User: The target is the co-chaperone DjlA N-terminal domain-containing protein from an unclassified Spirochaetota.
Target sequence: MPKVLSHDEKVVLIGICRYVINSDGVVTDSELATMNQIAEEIGFDDYQKTFDESDRLITSIDDLQEKIDNLKKSSNQRKILEYAIQLSRCDACIKSDEVDIIVYAADSWDFDIKSLMK
Starting binder, a 68-residue minibinder: SAENDFSLYLALSASKVKRNAKKKNIKEIVRKILAEIERFASKVEFGEEVKKQFESVKKFMEEILASN

A model of the two together, with the target as the first chain:
Amino acid sequence: MPKVLSHDEKVVLIGICRYVINSDGVVTDSELATMNQIAEEIGFDDYQKTFDESDRLITSIDDLQEKIDNLKKSSNQRKILEYAIQLSRCDACIKSDEVDIIVYAADSWDFDIKSLMK
Amino acid sequence: SAENDFSLYLALSASKVKRNAKKKNIKEIVRKILAEIERFASKVEFGEEVKKQFESVKKFMEEILASN
Repeated sequence: MPKVLSHDEKVVLIGICRYVINSDGVVTDSELATMNQIAEEIGFDDYQKTFDESDRLITSIDDLQEKIDNLKKSSNQRKILEYAIQLSRCDACIKSDEVDIIVYAADSWDFDIKSLMK
Repeated sequence: SAENDFSLYLALSASKVKRNAKKKNIKEIVRKILAEIERFASKVEFGEEVKKQFESVKKFMEEILASN
């Protein structure tokens, strides 16, 4: 059975997704739809509250990196990265700086990028 | 699409190499990644924009391999 994400894992997932989508704070309709689909898949009943909390708590890339580094190791870390990759697929030609945070988290949590693309 | 997956893989690979550029084993990392990129490229038809991305990423990695 899929494991339920903890509150901290949900905040980190939303933070990663925010930084994948957006250096300037604007979410496209396609990106919003994909984030909503991800929320439905994980049973994210408190999605809007958690999004608002992530927006308040994570105000810089440094804040996000700190939360990534401090997240308790769990099997859900892989799922978080898989969802972030799913979100990244919304764009046709993706630049490396748009995915820097995914690579940061993969390195912090010791995941190989090739394995995440399967 | 497979083209979008390839473009994403190119972006992720470039980011990983940039983050690890000062590691002693960077050339080993780059050789492995470049081989995977070429393998992926052999399976995908892609347009001009992704072709330019591919060539740019290869040049970046080849410059690292050529450095002393």
Would A11G and R19Q together likely compromise the hold of the binder on the target?

Expert: Yes, likely compromising it: the pair is predicted to bind less well than the starting design. Every structure and every binding outcome we discuss here is a computer prediction, not a laboratory result.

Both residues sit on the binder's helix 1. In the starting design, A11 rests against the target's I94 and K95, and R19 lies along the target's Y104. G11 keeps only faint contact with the target, near I94, S96 and V99. Q19 leaves Y104, hydrogen-bonds to the backbone of D100 and touches V103. One likely reason for the drop is that glycine has no side chain to fill the space beside I94, but the two changes came together, so neither can be blamed alone. The starting design remains the parent, meaning the best design so far.

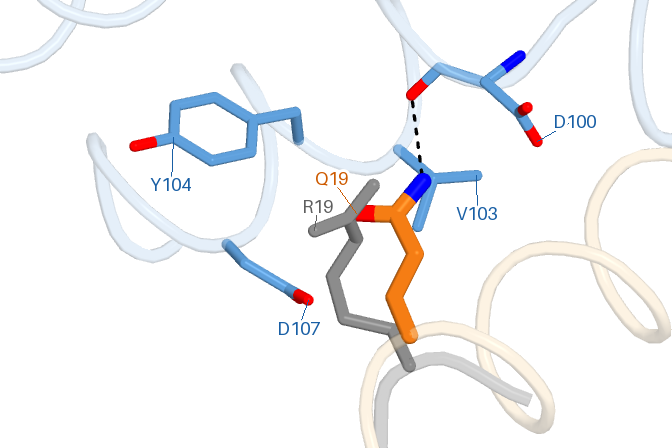
R19Q on the binder, with the old side chain in gray, the new one in orange, and the target's D100, V103, Y104 and D107 in blue. These views use one predicted model apiece and draw its polar contacts as dashes; some don't hold up in repeat predictions, and the text doesn't count them.

User: Next, L8V with R31E. Does this pair make the binder a better binder?

Expert: Yes, by prediction it does, and this design becomes the parent.

L8 is on helix 1, where it packs against the target's S88, I94 and M117. V8 is shorter but still greasy, and it sits against S88, R89 and M117. R31 is on helix 2 and has no steady contact with the target, and neither does E31. Elsewhere, the binder's K18 gains a salt bridge with the target's D97, while A11 loses K95, L12 loses M117 and E36 loses its salt bridge with K114. That is more lost than gained, so the contacts don't explain the improvement, and the credit can't be divided between the two changes.

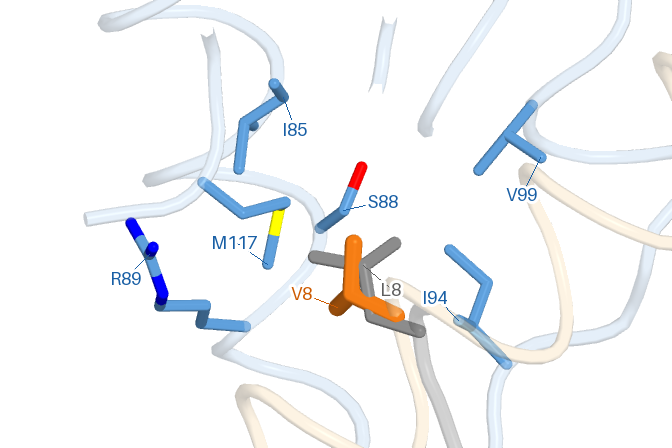
L8V on the binder, with the target's I85, S88, R89, I94, V99 and M117.

User: If A14E were the only difference from that parent, would binding remain the same?

Expert: No, it would be expected to increase. A14E is carried forward.

Position 14 is on helix 1, and A14 only grazes the target's S96. E14 is longer and polar, and it lies firmly against S96, whose side chain is polar too. That extra reach is a plausible reason for the gain. Around it, the binder's R19 now touches V103 and E36 regains its salt bridge with K114, though K18 gives up the one it had with D97. Since this is a single change, the predicted gain belongs to A14E.

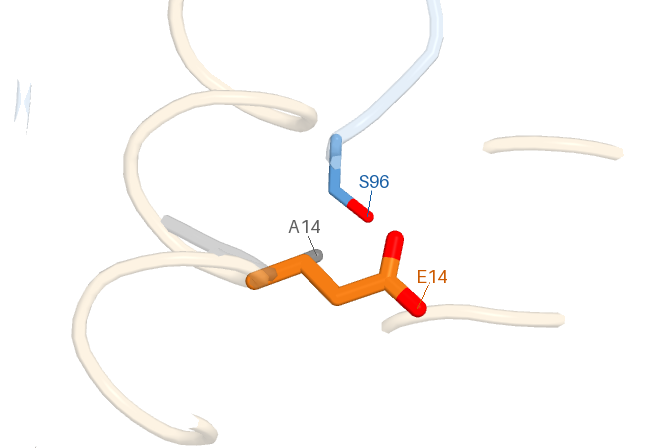
A14E on the binder, with the target's S96.

User: Would S7P and E36Q, made together, likely compromise the hold?

Expert: Yes, and severely: binding is predicted to be far worse, and the model no longer places the binder on the target with any confidence. The parent stays.

S7 is on helix 1, and its side chain hydrogen-bonds to the backbone of the target's A92 and I94. E36, on helix 2, packs on the target's K114 and forms a salt bridge with it. Proline has no hydroxyl to offer the loop at A92 and I94, and it also tends to disturb a helix, so S7P is a natural suspect. Glutamine, for its part, gives up the charge that pairs with K114. This design alone can't separate the two.

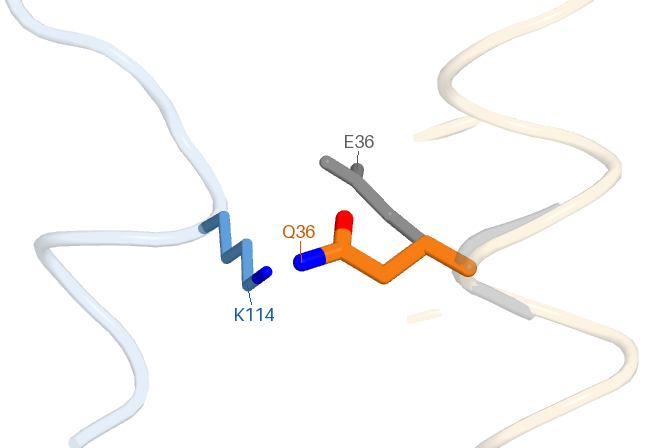
E36Q laid onto the parent's pose, with the target's K114.

User: Does S13T make this binder a better binder?

Expert: No, it's predicted to be no different, and the parent is kept.

S13 is on helix 1 and has only a slight contact with the target's I113. T13 has no steady contact at all. Nearby, the binder's L12 and K16 both lose their touch on V103, yet the predicted binding hardly moves. Serine and threonine are both small and carry a hydroxyl, and the position does little at the interface, so a near-tie is unsurprising.

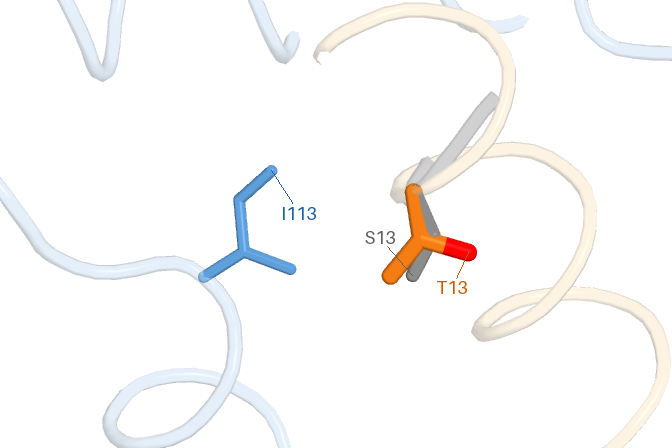
S13T on the binder, with the target's I113.

User: If K16R were the only difference from the parent, would binding remain the same?

Expert: Yes, it would be expected to remain about the same, so the parent doesn't change.

K16, on helix 1, packs on the target's V103 and forms a salt bridge with D107. R16 still packs on V103, but the salt bridge is absent from its model. A few neighbors also let go: Y9 of I113, L12 of I85, and E36 of its packing on K114. A likely reason for the tie is that arginine keeps the positive charge in the neighborhood of the acidic D107, even without a defined salt bridge.

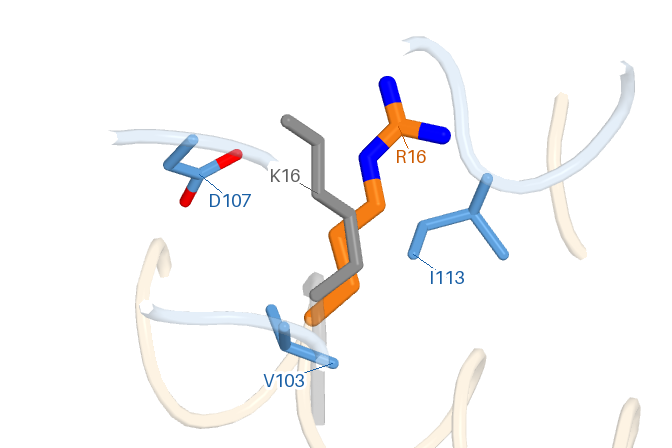
K16R on the binder, with the target's V103, D107 and I113.

User: Would K16L together with E49W likely compromise the hold?

Expert: Yes, likely compromising it; the pair is predicted to be worse than the parent and is dropped.

L16 loses the salt bridge with D107 and has only weak contact with V103 and K114. On helix 3, E49 packs on the target's C93, while W49 spreads over A92, C93 and K95. So the tryptophan gains surface, but the design still loses. Compared with K16R, the leucine removes the positive charge near D107, which may be what hurts. The binder's S7 also loses its hydrogen bond to the backbone of I94. With two changes at once, the fault can't be assigned for certain.

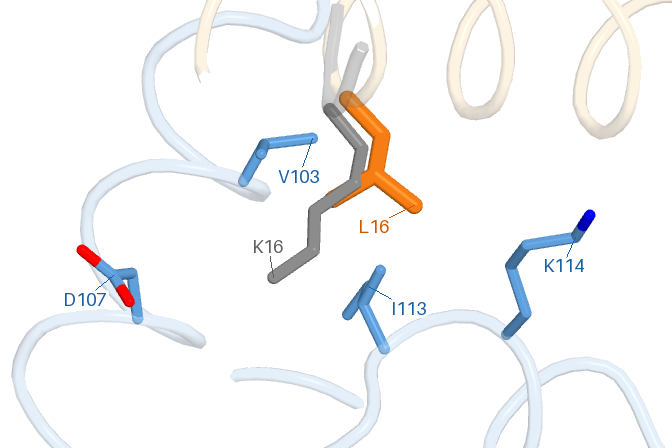
K16L on the binder, with the target's V103, D107, I113 and K114.

User: Now E36Q by itself. Does it make a better binder?

Expert: No, the prediction is about level with the parent, which stays in place.

Q36 keeps its packing on the target's K114 and loses only the salt bridge. Glutamine is close to glutamate in size and still polar, which may be why so little changes. This also sheds light on the earlier pair, tried on the same parent: since E36Q alone is nearly neutral, the collapse seen with S7P and E36Q most likely comes from the proline.

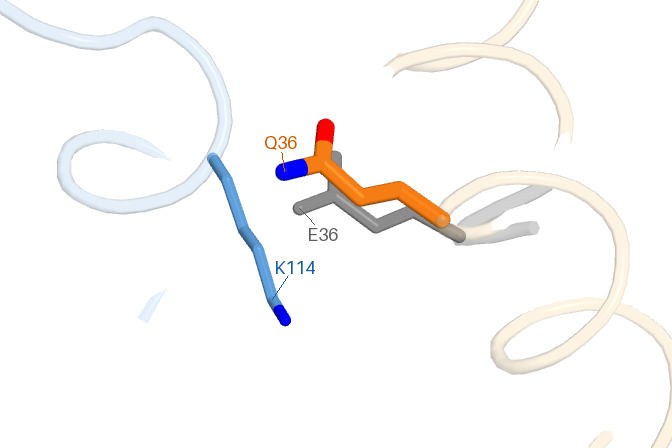
E36Q on the binder, with the target's K114.

User: If D5A and Y9M were the only differences from the parent, would binding remain the same?

Expert: No, it would be expected to decrease, and the binder also settles in a different pose. The parent stays.

In the parent, D5 packs on the target's R89 and forms a salt bridge with it, while Y9 packs on I113, K114 and M117. Both are on helix 1. In the new pose, A5 has only faint contact with V99 and V103, and M9 sits against I94, S96 and V99. Alanine can't pair with R89's positive charge, so losing that link is a reasonable suspect. The loss of the tyrosine may matter as well, and this pair doesn't tell them apart.

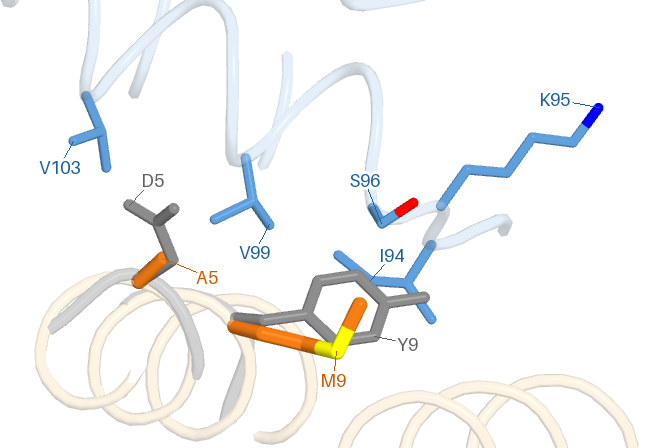
D5A and Y9M in the new pose with the old binder laid over it, and the target's I94, K95, S96, V99 and V103.

User: Would A11V likely compromise the hold?

Expert: Yes, heavily: binding is predicted to be far worse, and the parent is unchanged.

A11 sits close against the target's I94 and K95. With V11, the model moves the binder to another pose, in which this residue touches Y47 and F51, a different part of the target. Valine is only a little larger than alanine, but the likeliest reading is that there is no room for the extra bulk where the helix lies against I94 and K95.

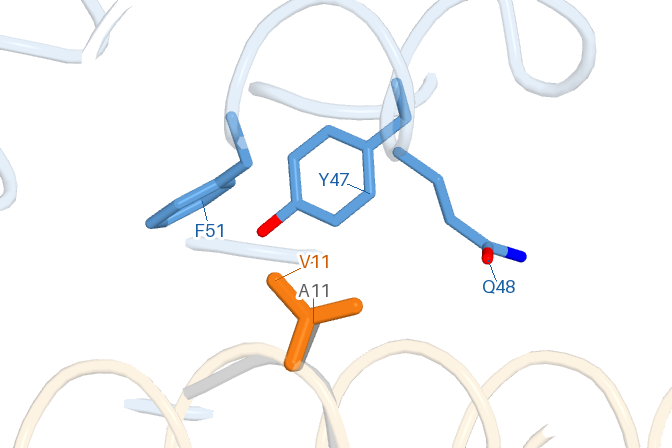
A11V in the new pose with the old binder laid over it, and the target's Y47, Q48 and F51.

User: Does S15L make this binder a better binder?

Expert: No, a much worse one by prediction, with no trustworthy placement on the target. It isn't kept.

S15 is on helix 1, where it hydrogen-bonds to the target's D100 and packs on V103. Leucine could suit V103, but it can't hydrogen-bond to D100, and it is a good deal bulkier than serine. Either could account for the failure.

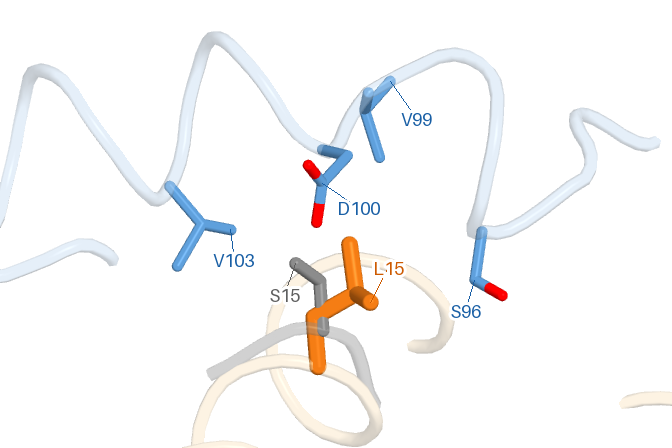
S15L on the binder, with the target's S96, V99, D100 and V103.

User: If L12K were the only difference from the parent, would binding remain the same?

Expert: No, it would be expected to fall sharply, again without a confident pose. The parent holds.

L12 lies in the middle of the helix 1 contact surface, against the target's I85, V99, I102, V103 and M117. Those are all greasy side chains. Lysine puts a positive charge among them with no acidic partner in that group, which is probably why the predicted interface fails.

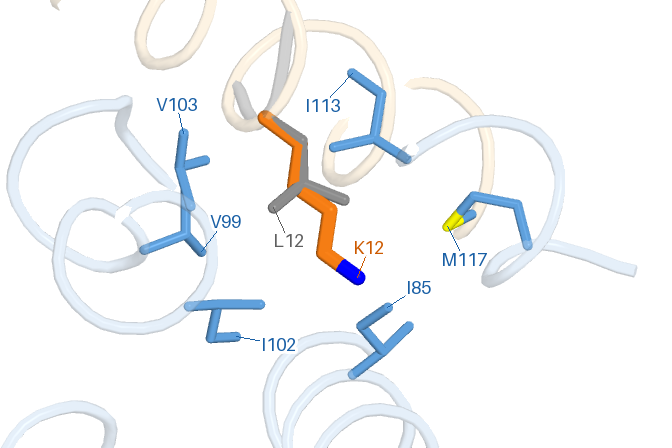
L12K laid onto the parent's pose, with the target's I85, V99, I102, V103, I113 and M117.

User: Would S15N likely compromise the hold?

Expert: Yes, likely compromising it, though the predicted loss is smaller than for S15L. The parent stays.

On paper N15 looks good. It keeps the hydrogen bond to D100, adds one to the backbone of S96, and packs on S96, D100 and V103. Elsewhere, however, the binder's S7 loses its hydrogen bond to the backbone of I94, and E36 loses its salt bridge with K114. Asparagine is larger than serine, so the local gain may come at the expense of contacts farther along.

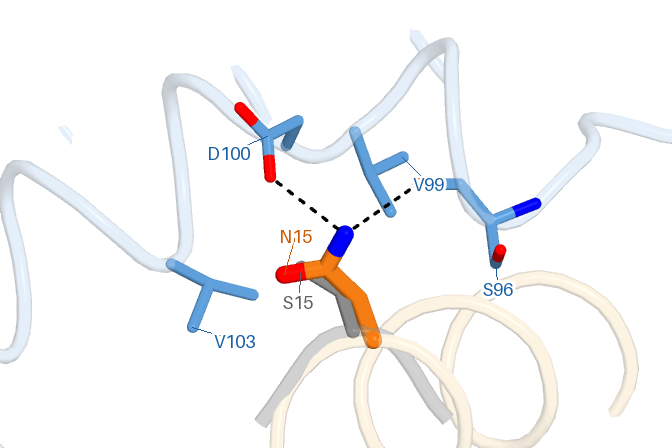
S15N on the binder, with the target's S96, V99, D100 and V103.

User: Does the pair A2I and E38L make a better binder?

Expert: No, a far worse one by prediction, and neither change is carried forward.

A2 is near the start of helix 1 and E38 is on helix 2. Neither residue touches the target steadily, before or after. Even so, the pose shifts, with Y9 losing I113 and L12 losing V103. Both changes add greasy surface away from the interface, but the contacts don't show why that would cost so much, or which of the two is responsible.

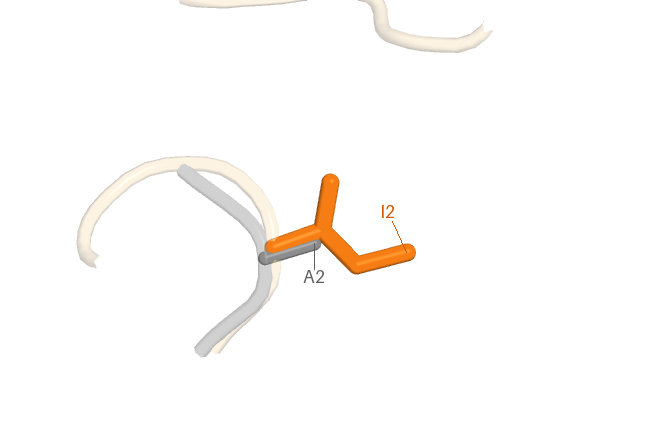
A2I in the shifted pose with the old binder laid over it; no target residue is close enough to be drawn.

User: If K22G and E36D were the only differences from the parent, would binding remain the same?

Expert: No, it would be expected to increase, so this design becomes the new parent.

K22 is in the loop after helix 1 and has no steady contact with the target, and neither does G22. D36 is one carbon shorter than E36 but keeps the negative charge, the packing on K114 and the salt bridge with it. The listed contacts are therefore unchanged and don't explain the gain. Glycine may suit the loop, but that is a guess, and the two changes share the credit.

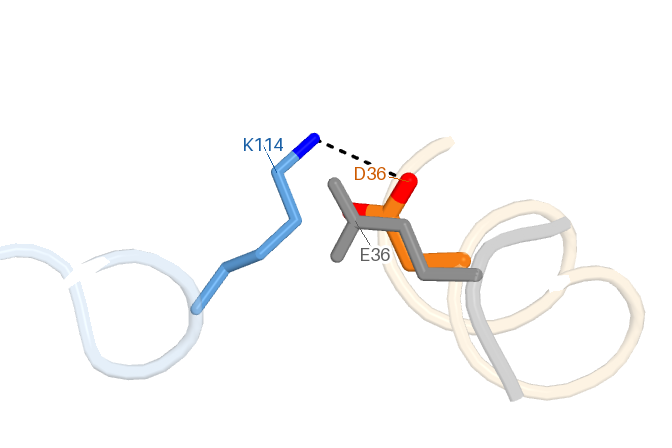
E36D on the binder, with the target's K114.

User: Would D5E likely compromise the hold?

Expert: Yes, it is predicted to be worse than the parent, which stays.

E5 has the same charge as D5, and it still packs on the target's R89 and forms the salt bridge. The only difference is a side chain one carbon longer. Perhaps the shorter acid fits better beside R89, but the contacts themselves don't reveal the cost.

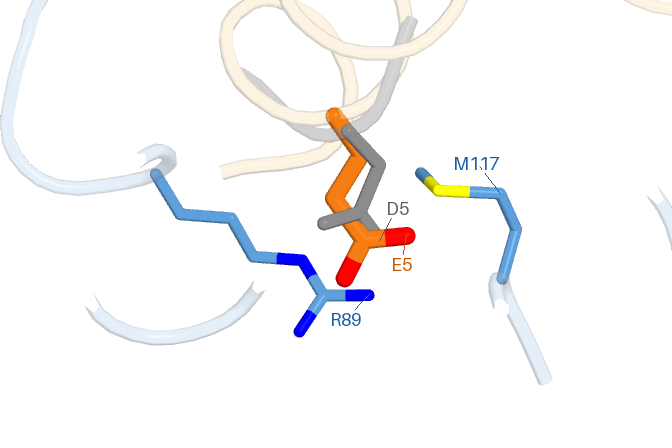
D5E on the binder, with the target's R89 and M117.

User: Does S7E make this binder a better binder?

Expert: No, a far worse one by prediction, and the model finds no dependable pose. The parent is kept.

In this parent, S7's side chain hydrogen-bonds to the backbone of the target's A92. Glutamate is much larger than serine and negatively charged, so it probably can't take over serine's place close to that loop. Together with the S7P result, this suggests the small hydroxyl matters here.

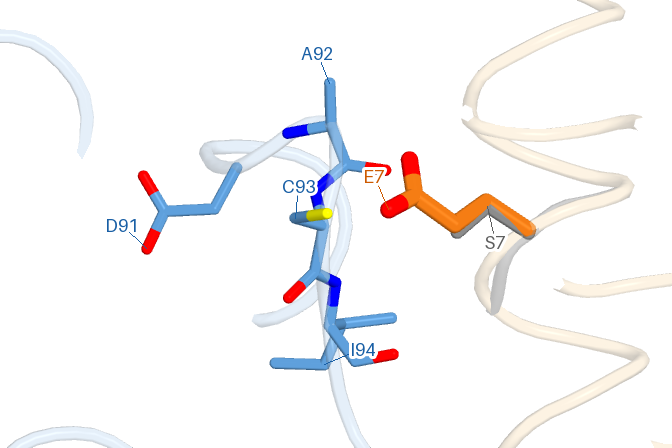
S7E laid onto the parent's pose, with the target's D91, A92, C93 and I94.

User: If N4Q and D36K were the only differences from the parent, would binding remain the same?

Expert: No, it would be expected to drop a long way. The parent stands.

N4 is on helix 1 and hydrogen-bonds to the backbone of the target's R89, and Q4 does the same. K36 still packs on K114, but the salt bridge is gone and two positive charges now face each other, a likely source of trouble. The binder's R19 gains a salt bridge with D107, while D5 loses its packing on R89, V8 loses I94 and A11 loses K95. N4Q isn't tested alone, so its share is unknown.

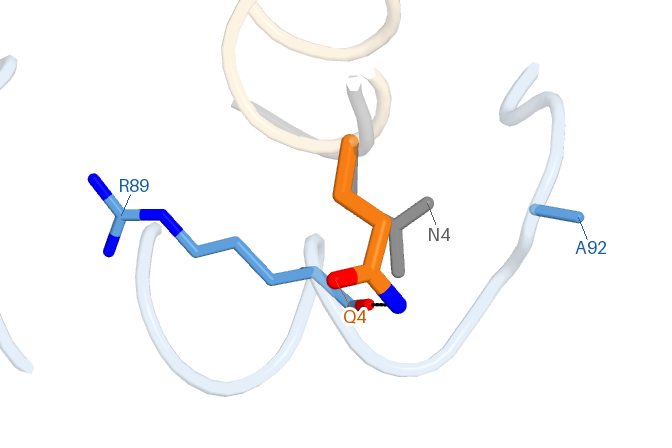
N4Q on the binder, with the target's R89 and A92.

User: Would E28A likely compromise the hold?

Expert: Unlikely; the hold probably stays about the same, and the parent is kept.

E28 is on helix 2 and has no steady contact with the target, and A28 has none either. With nothing at the interface to lose, a near-tie makes sense.

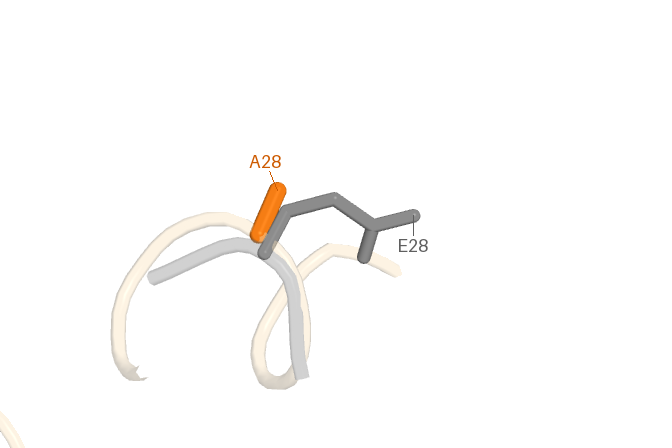
E28A on the binder; no target residue is close enough to be drawn.

User: Which design is the best overall, then?

Expert: The parent that came from K22G and E36D. It carries L8V, R31E, A14E, K22G and E36D, and it is predicted to bind far better than the starting design, with a confident modelled interface.
Final binder: SAENDFSVYLALSESKVKRNAGKKNIKEIVEKILADIERFASKVEFGEEVKKQFESVKKFMEEILASN

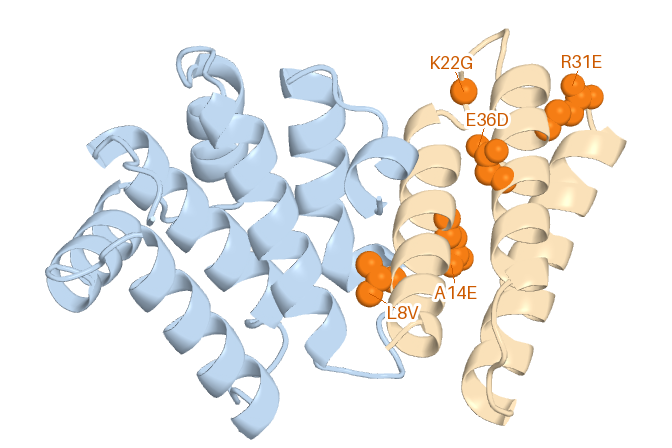
The whole final complex, with the target in pale blue, the binder in pale orange, and the side chains that differ from the start as orange spheres.

User: What does this target want from a binder?

Expert: The predictions favor a helix that lays a greasy stripe on the target and flanks it with small polar and charged residues.

The center of the stripe is L12, against I85, V99, I102, V103 and I113. It should stay greasy, since lysine there is predicted to ruin binding. V8 extends the stripe toward I94 and M117, though its gain over leucine was only seen alongside R31E. Y9 covers I113, K114 and M117; replacing it went badly, but only together with D5A.

Where the helix runs close to the target, small side chains are favored. A11 should stay alanine: valine is predicted to be far worse, and glycine did poorly in a pair. S7 and S15 are best left as serine, each small and able to hydrogen-bond, to the backbone of A92 and to D100 respectively. Every replacement tried at either position lost ground.

Charges should answer the target's own. An acid at 5 faces R89, with aspartate favored over glutamate. A positive residue at 16 suits D107, and lysine and arginine come out about equal. At 36, next to K114, an acid or even glutamine is tolerated, while lysine appears risky, though it was only tried with N4Q. At 14, glutamate beside S96 is a clear predicted gain over alanine.

Things to avoid are bulk at 7, 11 and 15, a charge at 12, and proline at 7. Adding greasy residues away from the interface, as with A2I and E38L, also looks unwise, though the reason is unclear. More contact isn't always better either: S15N and the pair with E49W both added contacts and were still predicted to bind less well.